How can a small helical protein grip a surface where greasy side chains and exposed strand backbone lie among lysines and arginines? That is the problem posed by this site on large ribosomal subunit protein uL23 from Katanobacteria, approached here with a 73-residue minibinder. All structures and binding outcomes below are computed, not measured.

Target sequence: MPKLTKSIYNLITTEKTTRIKDGQNKYTFLTNRSLSVAKAKKEIEEAFKVDVENVHAIIMPGRKKRIGRTNNYTRLPASKKVVVKLKAGQKIDIAKKVPTASEKKEDAKND

Starting binder, the first working design: SNLMTMTELMSRVIDRLEDRGFDEDRVMEVAFEVLVDYAEEVAGPGNEDQGAIKFTEEQLDEFERLVLAELQS

Predicted starting complex, target first:
Amino acid sequence: MPKLTKSIYNLITTEKTTRIKDGQNKYTFLTNRSLSVAKAKKEIEEAFKVDVENVHAIIMPGRKKRIGRTNNYTRLPASKKVVVKLKAGQKIDIAKKVPTASEKKEDAKND
Amino acid sequence: SNLMTMTELMSRVIDRLEDRGFDEDRVMEVAFEVLVDYAEEVAGPGNEDQGAIKFTEEQLDEFERLVLAELQS
Repeated sequence: MPKLTKSIYNLITTEKTTRIKDGQNKYTFLTNRSLSVAKAKKEIEEAFKVDVENVHAIIMPGRKKRIGRTNNYTRLPASKKVVVKLKAGQKIDIAKKVPTASEKKEDAKND
Repeated sequence: SNLMTMTELMSRVIDRLEDRGFDEDRVMEVAFEVLVDYAEEVAGPGNEDQGAIKFTEEQLDEFERLVLAELQS
């Protein structure tokens, strides 16, 4: 069971990422904001025993959260997503976990 | 020249599309997937630190059009 406990938190499995996986062999990971592309490539290659062809890191803004009933907003912390493309014929085989209601509630909860 | 960061680009597009009535969660998901390809076009393939990429107002408008098209497909 591949996992990474330091800098890569989880594999993002949504309906969209499943479609991309099927057509482009790309996988999206939620990572520590400080993780560099070079380190991400190495950690993924070592953890999952795959050859990574391309890595892109994207810093996503945090969700907006309204302060009370005012027009003032604060943002939750930004997150980093890393999209990897594997060499043709390689796949990351993580035991499929059905996204749980609690996990979705924690990630999607906002104001 | 008015250049913006990737984070600002995302925030502005998300705000614009939310104002048009799209769900924030769906907008963020779709915009992320579109941005993966769009940032590669702007900066070139395989860039290590895409957080340093800067975008113009024209690129913001183009990115928004791409995201909107995907939301409506």

What happens with S11->Q and E29->D? Binder S11, in helix 1, grazes target P61 and R75, while E29, in helix 2, grazes target T14.

Prediction: The score is essentially unchanged, and neither change is kept. Q11 rests against target P61 and R75, and D29 forms a salt bridge with target K16, but these added contacts bring no evident benefit.

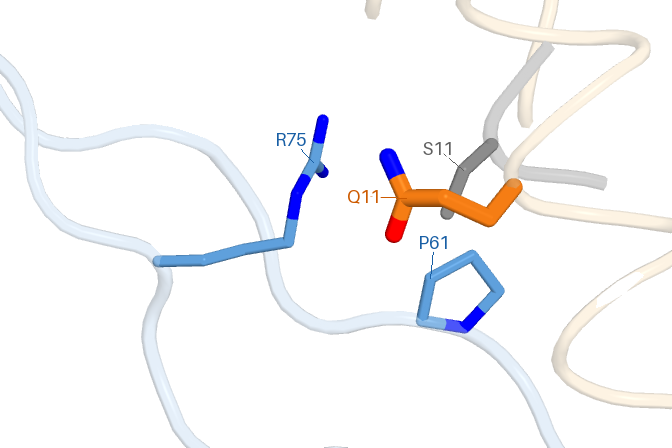
S11->Q beside target P61 and R75, with the old side chain gray, the new one orange and target residues blue. These views use one predicted model apiece and draw its polar contacts as dashes; some don't hold up in repeat predictions, and the text doesn't count them.

What does E48->I do in the binder's loop, where the glutamate only brushes target V37?

Prediction: This design is superior by the score and becomes the working design. I48 makes backbone-to-backbone hydrogen bonds with target V55 and A57 and leans on H56. Binder D49 now meets target V37, and binder Q50 meets target I59. Isoleucine favors an extended backbone, which probably helps the loop pair with the target's strand.

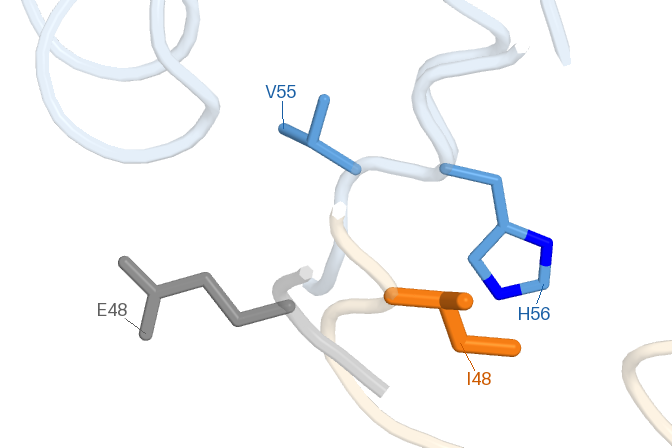
E48->I near target V55 and H56, with the old binder laid onto the new pose.

How do G46->S and I48->G fare together? Loop residue G46 skims target N54, V55 and H56, and I48 pairs with that same strand.

Prediction: The pair is inferior by the score and is dropped. S46 gains a backbone hydrogen bond to target N54, but position 48 loses its strand pairing and binder N47 its bond to target V55. Glycine may leave the loop too flexible.

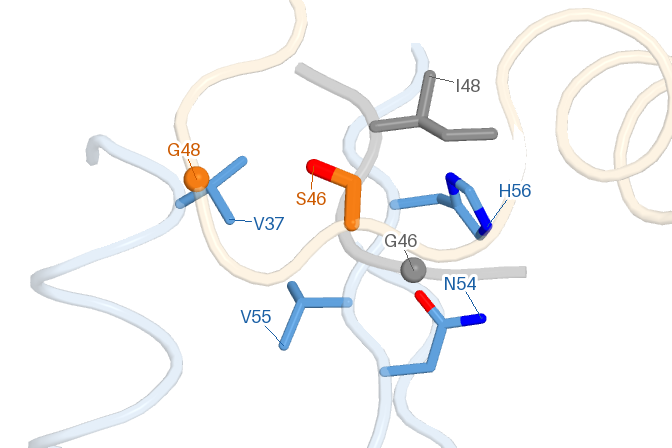
G46->S and I48->G with target V37, N54, V55 and H56.

What about S11->F, which puts an aromatic ring where the binder's serine lightly touches target P61?

Prediction: By the score it is far inferior, and S11 stays. No reliable binding arrangement emerges, so there are no new contacts to read. Since flexible glutamine is tolerated here, the rigid ring may simply not fit.

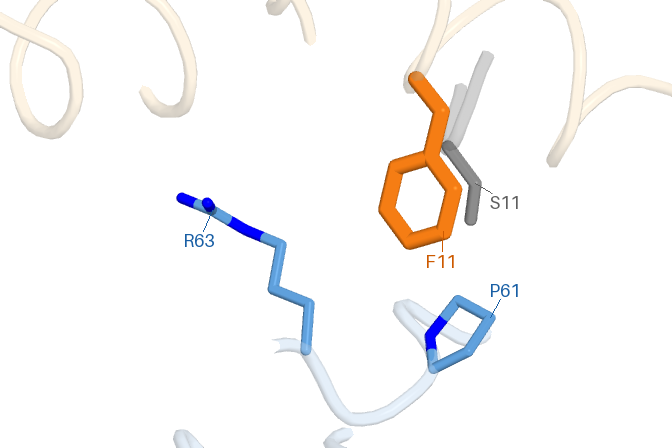
S11->F near target P61 and R63.

What follows from E24->Q with Q50->D? Binder E24, in helix 2, lies against target R63 and hydrogen-bonds to the K64 backbone, while loop residue Q50 touches target I59.

Prediction: The result is superior by the score, and both changes enter the working design. Q24 keeps the glutamate's contacts and also lies against target K64. D50 contacts target A57 and I59 and forms a salt bridge with K80. That charge pair is a plausible cause, though neither change is tested alone.

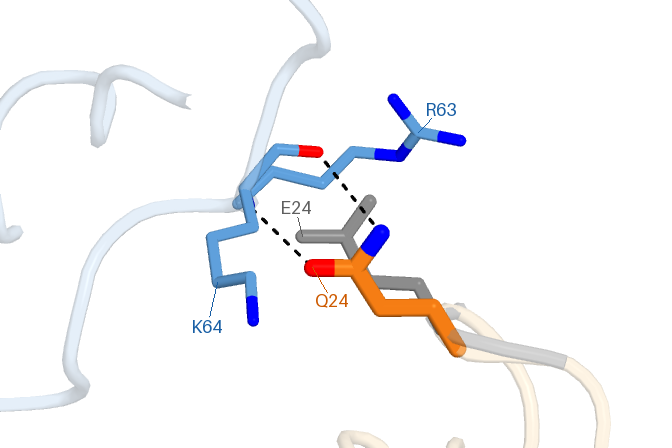
E24->Q beside target R63 and K64.

How does the binder respond to Q24->D, given that the glutamine touches target R63 and K64 and bonds to the latter's backbone?

Prediction: Aspartate is inferior by the score, so Q24 remains. D24 loses the hydrogen bond and only grazes target K64 and R75. It is probably too short, suggesting that reach matters more here than negative charge.

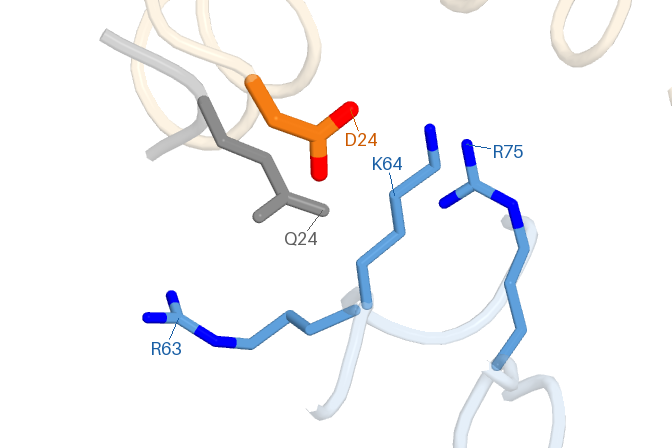
Q24->D with target R63, K64 and R75.

Does L66->R matter, at a position in binder helix 3 with no lasting target contact?

Prediction: The design is level by the score and is not kept. R66 also stays clear of the target, which likely explains the indifference.

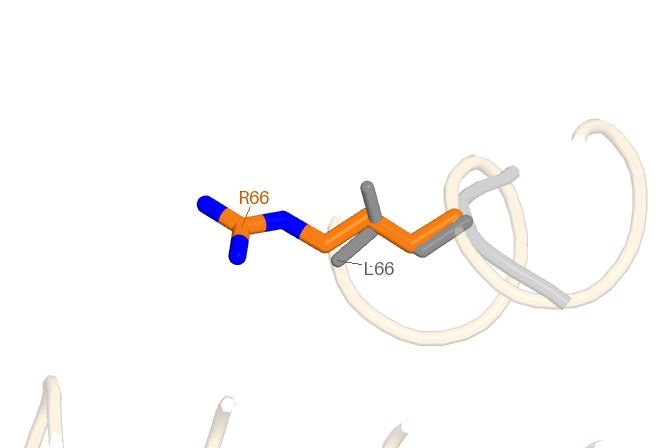
L66->R, with no target residue close enough to be drawn.

What comes of T7->I, V30->E, F32->Y and A39->T? In helix 1, binder T7 bonds to the target I59 backbone and touches I59 and P61. In helix 2, V30 makes no regular contact, F32 nestles among target T28, I58, M60, K81 and V83, and binder A39 brushes target H56.

Prediction: The score hardly moves, and the working design stands. I7 loses the hydrogen bond, Y32 loses target T28 and V83, binder E30 stays out of contact, and T39 bonds to target H56. Gains and losses may cancel.

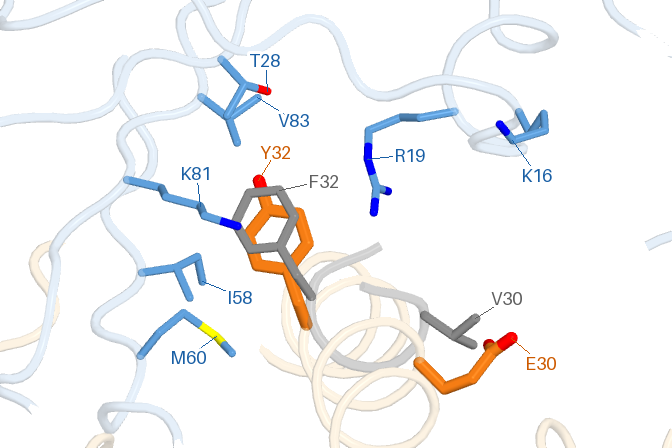
F32->Y and V30->E, with target residues including T28, I58, M60, K81 and V83.

What if Q24->T, E33->Y, I48->A and D50->F come together? Binder Q24 holds the target K64 backbone, helix 2 residue E33 touches target K16, binder I48 pairs with the strand, and D50 bridges to target K80.

Prediction: This combination is far inferior by the score and is discarded. T24 falls out of contact, A48 loses the pairing, and F50 trades the salt bridge for contact with target H56 and I58. Binder Y33 reaches target T14 and I20, apparently too little to offset the polar bonds lost.

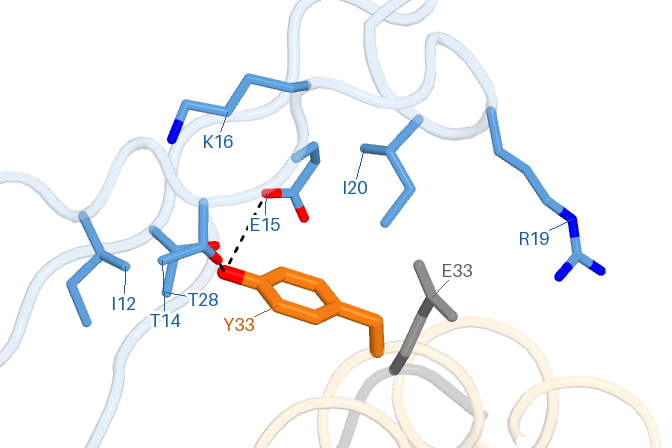
E33->Y among target residues including T14, K16 and I20.

Where do M6->F, D15->R, E33->S and V36->S lead? In helix 1, M6 touches target I58, and binder D15 bridges to target K64 and R75. In helix 2, E33 and V36 meet target K16 and V83 respectively.

Prediction: They give a far inferior design by the score, with no dependable docked structure, and are rejected. Placing arginine opposite positive target residues is a likely culprit, but the other changes could contribute.

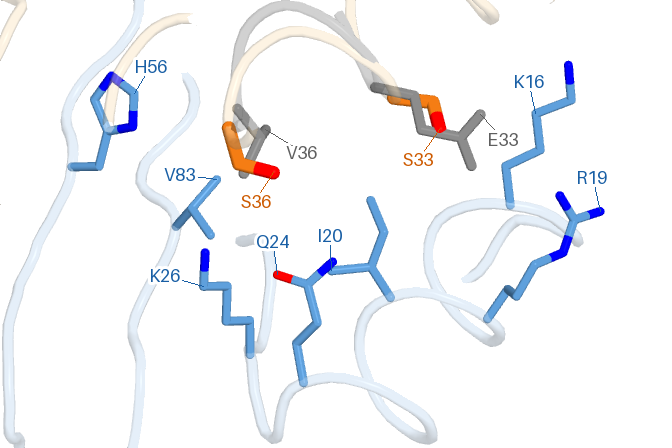
V36->S and E33->S near target K16, K26, H56 and V83, with the variant laid onto the earlier design's pose.

What is the effect of neutralizing acids with D25->S, E33->Q, D50->A and E70->Q? Binder D25, in helix 2, and D50 form salt bridges with target R63 and K80 respectively. Binder E33 touches target K16, and helix 3 residue E70 has no stable contact.

Prediction: The design is inferior by the score, so the acids stay. Q33 still touches target K16, binder Q70 remains apart, and A50 gains a backbone bond with target A57. Both salt bridges vanish, which probably accounts for the decline.

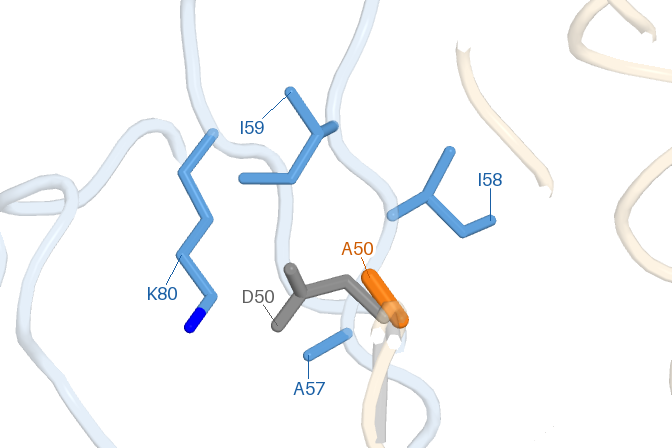
D50->A with target A57, I58, I59 and K80.

How do M28->H, E29->V, G46->I and I48->V compare with the working design? In helix 2, M28 lies against target M60 and R63, and binder E29 grazes target T14. In the loop, G46 skims target N54 and V55, while binder I48 pairs with the strand.

Prediction: By the score they are inferior, and none is kept. V48 preserves the pairing, I46 adds a backbone bond to target H56, and binder V29 is out of contact. However, H28 loses target M60 and binder T7 loses its bond to target I59, either of which may be the cost.

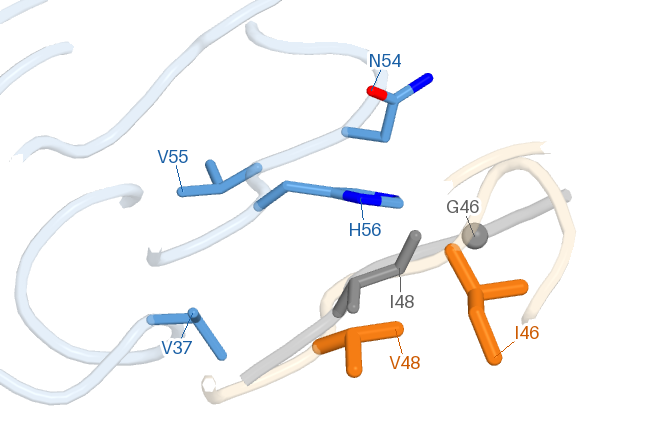
I48->V and G46->I beside target V37, N54, V55 and H56.

What does E33->L do alone, replacing a binder glutamate that rests on target K16?

Prediction: The two are comparable by the score, and E33 stays. Leucine spreads across target K16, T17 and I20, perhaps exchanging charge attraction for a similar amount of nonpolar contact.

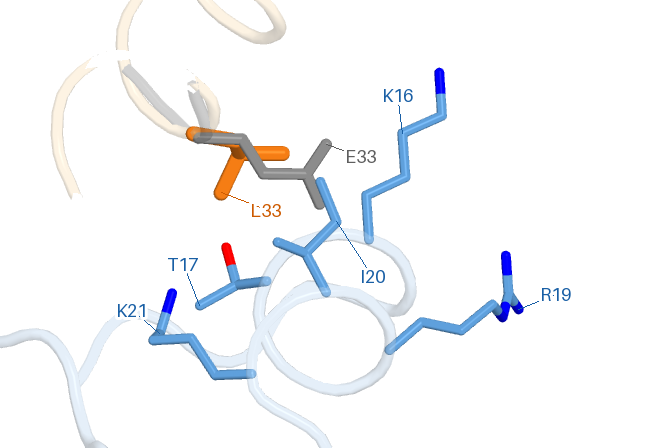
E33->L near target K16, T17, R19, I20 and K21.

And what of D49->L, where the loop's aspartate sits against target V37?

Prediction: Leucine is far inferior by the score and is dropped. It still touches target V37, but binder N47 loses target N54, and binder D50 loses target A57 and I59. The acid may help position the whole loop, so a greasy neighbor is not reason enough for a greasy replacement.

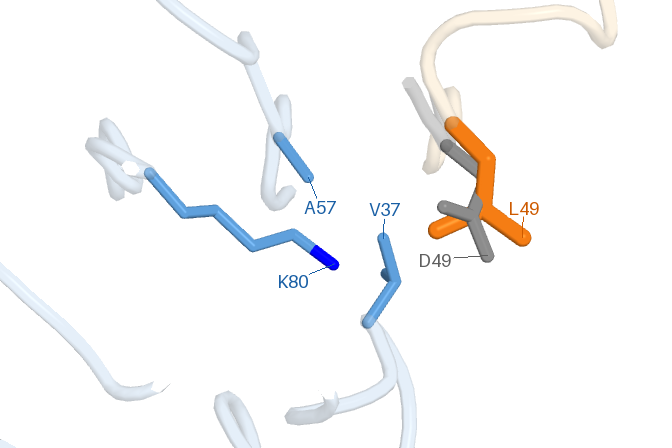
D49->L with target V37, A57 and K80.

Does R26->Q make a difference in binder helix 2, where the arginine has no persistent target contact?

Prediction: It ties by the score, leaving the working design as it is. Glutamine finds no partner either, so this position probably contributes little.

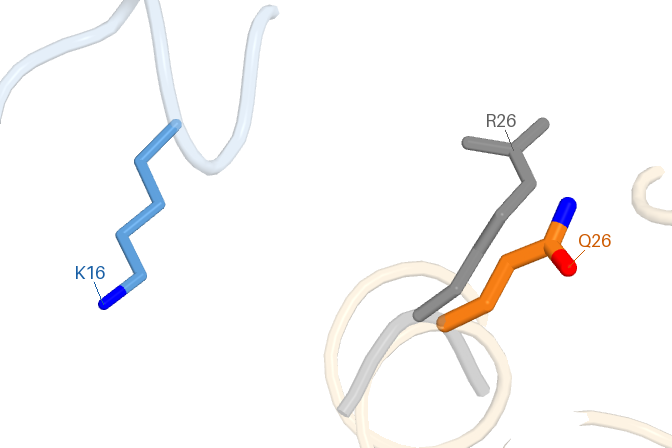
R26->Q near target K16.

What results from S11->A, E18->V, D37->E and D49->E? In helix 1, S11 touches target P61 and binder E18 has no regular partner. Helix 2 residue D37 grazes target Q24 and K26, and loop residue D49 rests on target V37.

Prediction: This design is superior by the score, and all four changes are carried forward. A11 keeps target P61, binder V18 stays apart, and E37 only brushes target I20 and Q24. Binder E49 adds a hydrogen bond to the target V37 backbone, and binder D50 gains target I58. The longer acid at 49 is an appealing explanation, though no design isolates it.

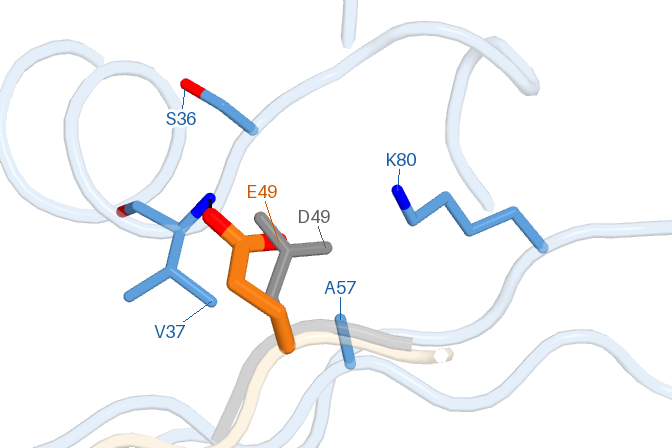
D49->E beside target S36, V37, A57 and K80.

How does G46->K fare, where the loop's glycine skims target N54 and V55?

Prediction: The score is about the same, and glycine stays. K46 makes a backbone bond to target H56 while binder D50 loses contact with target A57 and I58, possibly an even trade.

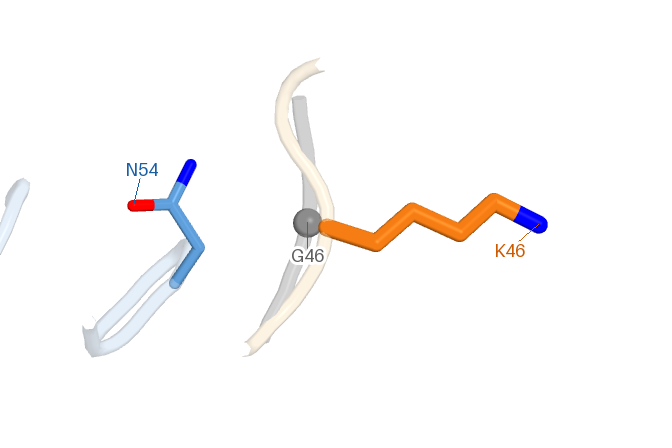
G46->K near target N54.

What happens with F32->V and G46->M? The binder's ring sits among target T28, I58, M60 and K81, and its glycine lies lightly against target N54 and V55.

Prediction: The pair is far inferior by the score and is rejected. V32 reaches only target M60, while binder M46 makes a backbone bond to target H56. Since lysine at 46 behaves similarly without penalty, losing the ring is the likelier cause.

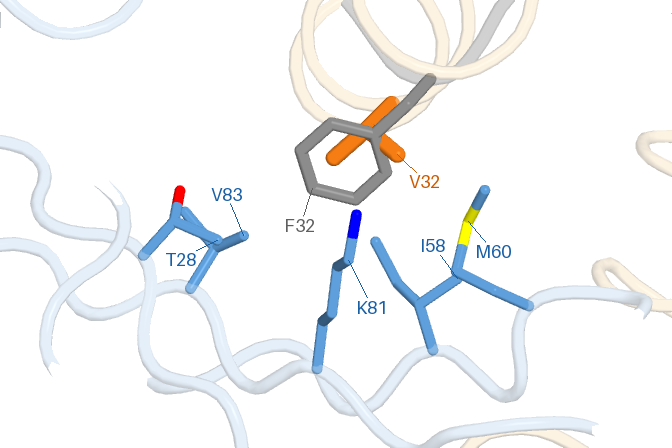
F32->V with target T28, I58, M60, K81 and V83.

The best design overall carries S11->A, E18->V, E24->Q, D37->E, E48->I, D49->E and Q50->D. It is far superior to the start by the score, and its interface is predicted with confidence.

Final sequence: SNLMTMTELMARVIDRLVDRGFDQDRVMEVAFEVLVEYAEEVAGPGNIEDGAIKFTEEQLDEFERLVLAELQS

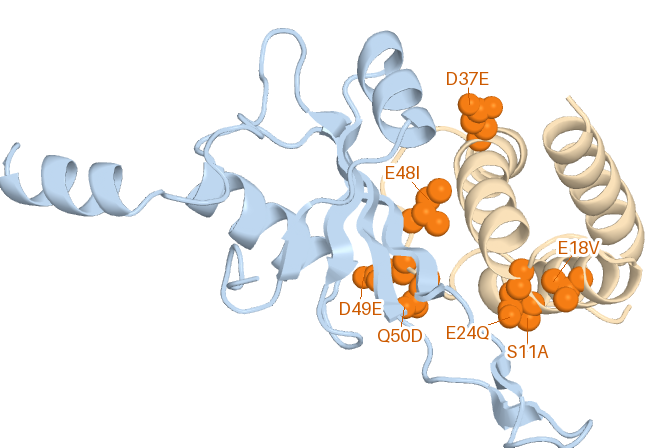
The whole final complex, with the target pale blue, the binder pale orange and side chains that differ from the start as orange spheres.

Against this target, the predictions favor a binder loop that pairs with the exposed strand at target V55 and A57. That loop does best with isoleucine at 48, an acid at 49 beside target V37, and aspartate at 50 facing target K80. On the binder's helices, they favor an aromatic ring at 32 over target I58 and M60, methionine at 28 alongside it, and glutamine at 24 to reach the target K64 backbone. Acids at binder 15 and 25 complement target R75 and R63, although the evidence for these, as for 28, 32 and 50, comes from combined changes.

The predictions disfavor a bulky ring at binder 11, a short side chain at 24 and leucine at 49. Designs that shrink 32, put glycine or alanine at 48, or remove the salt-bridging acids are also expected to bind less well.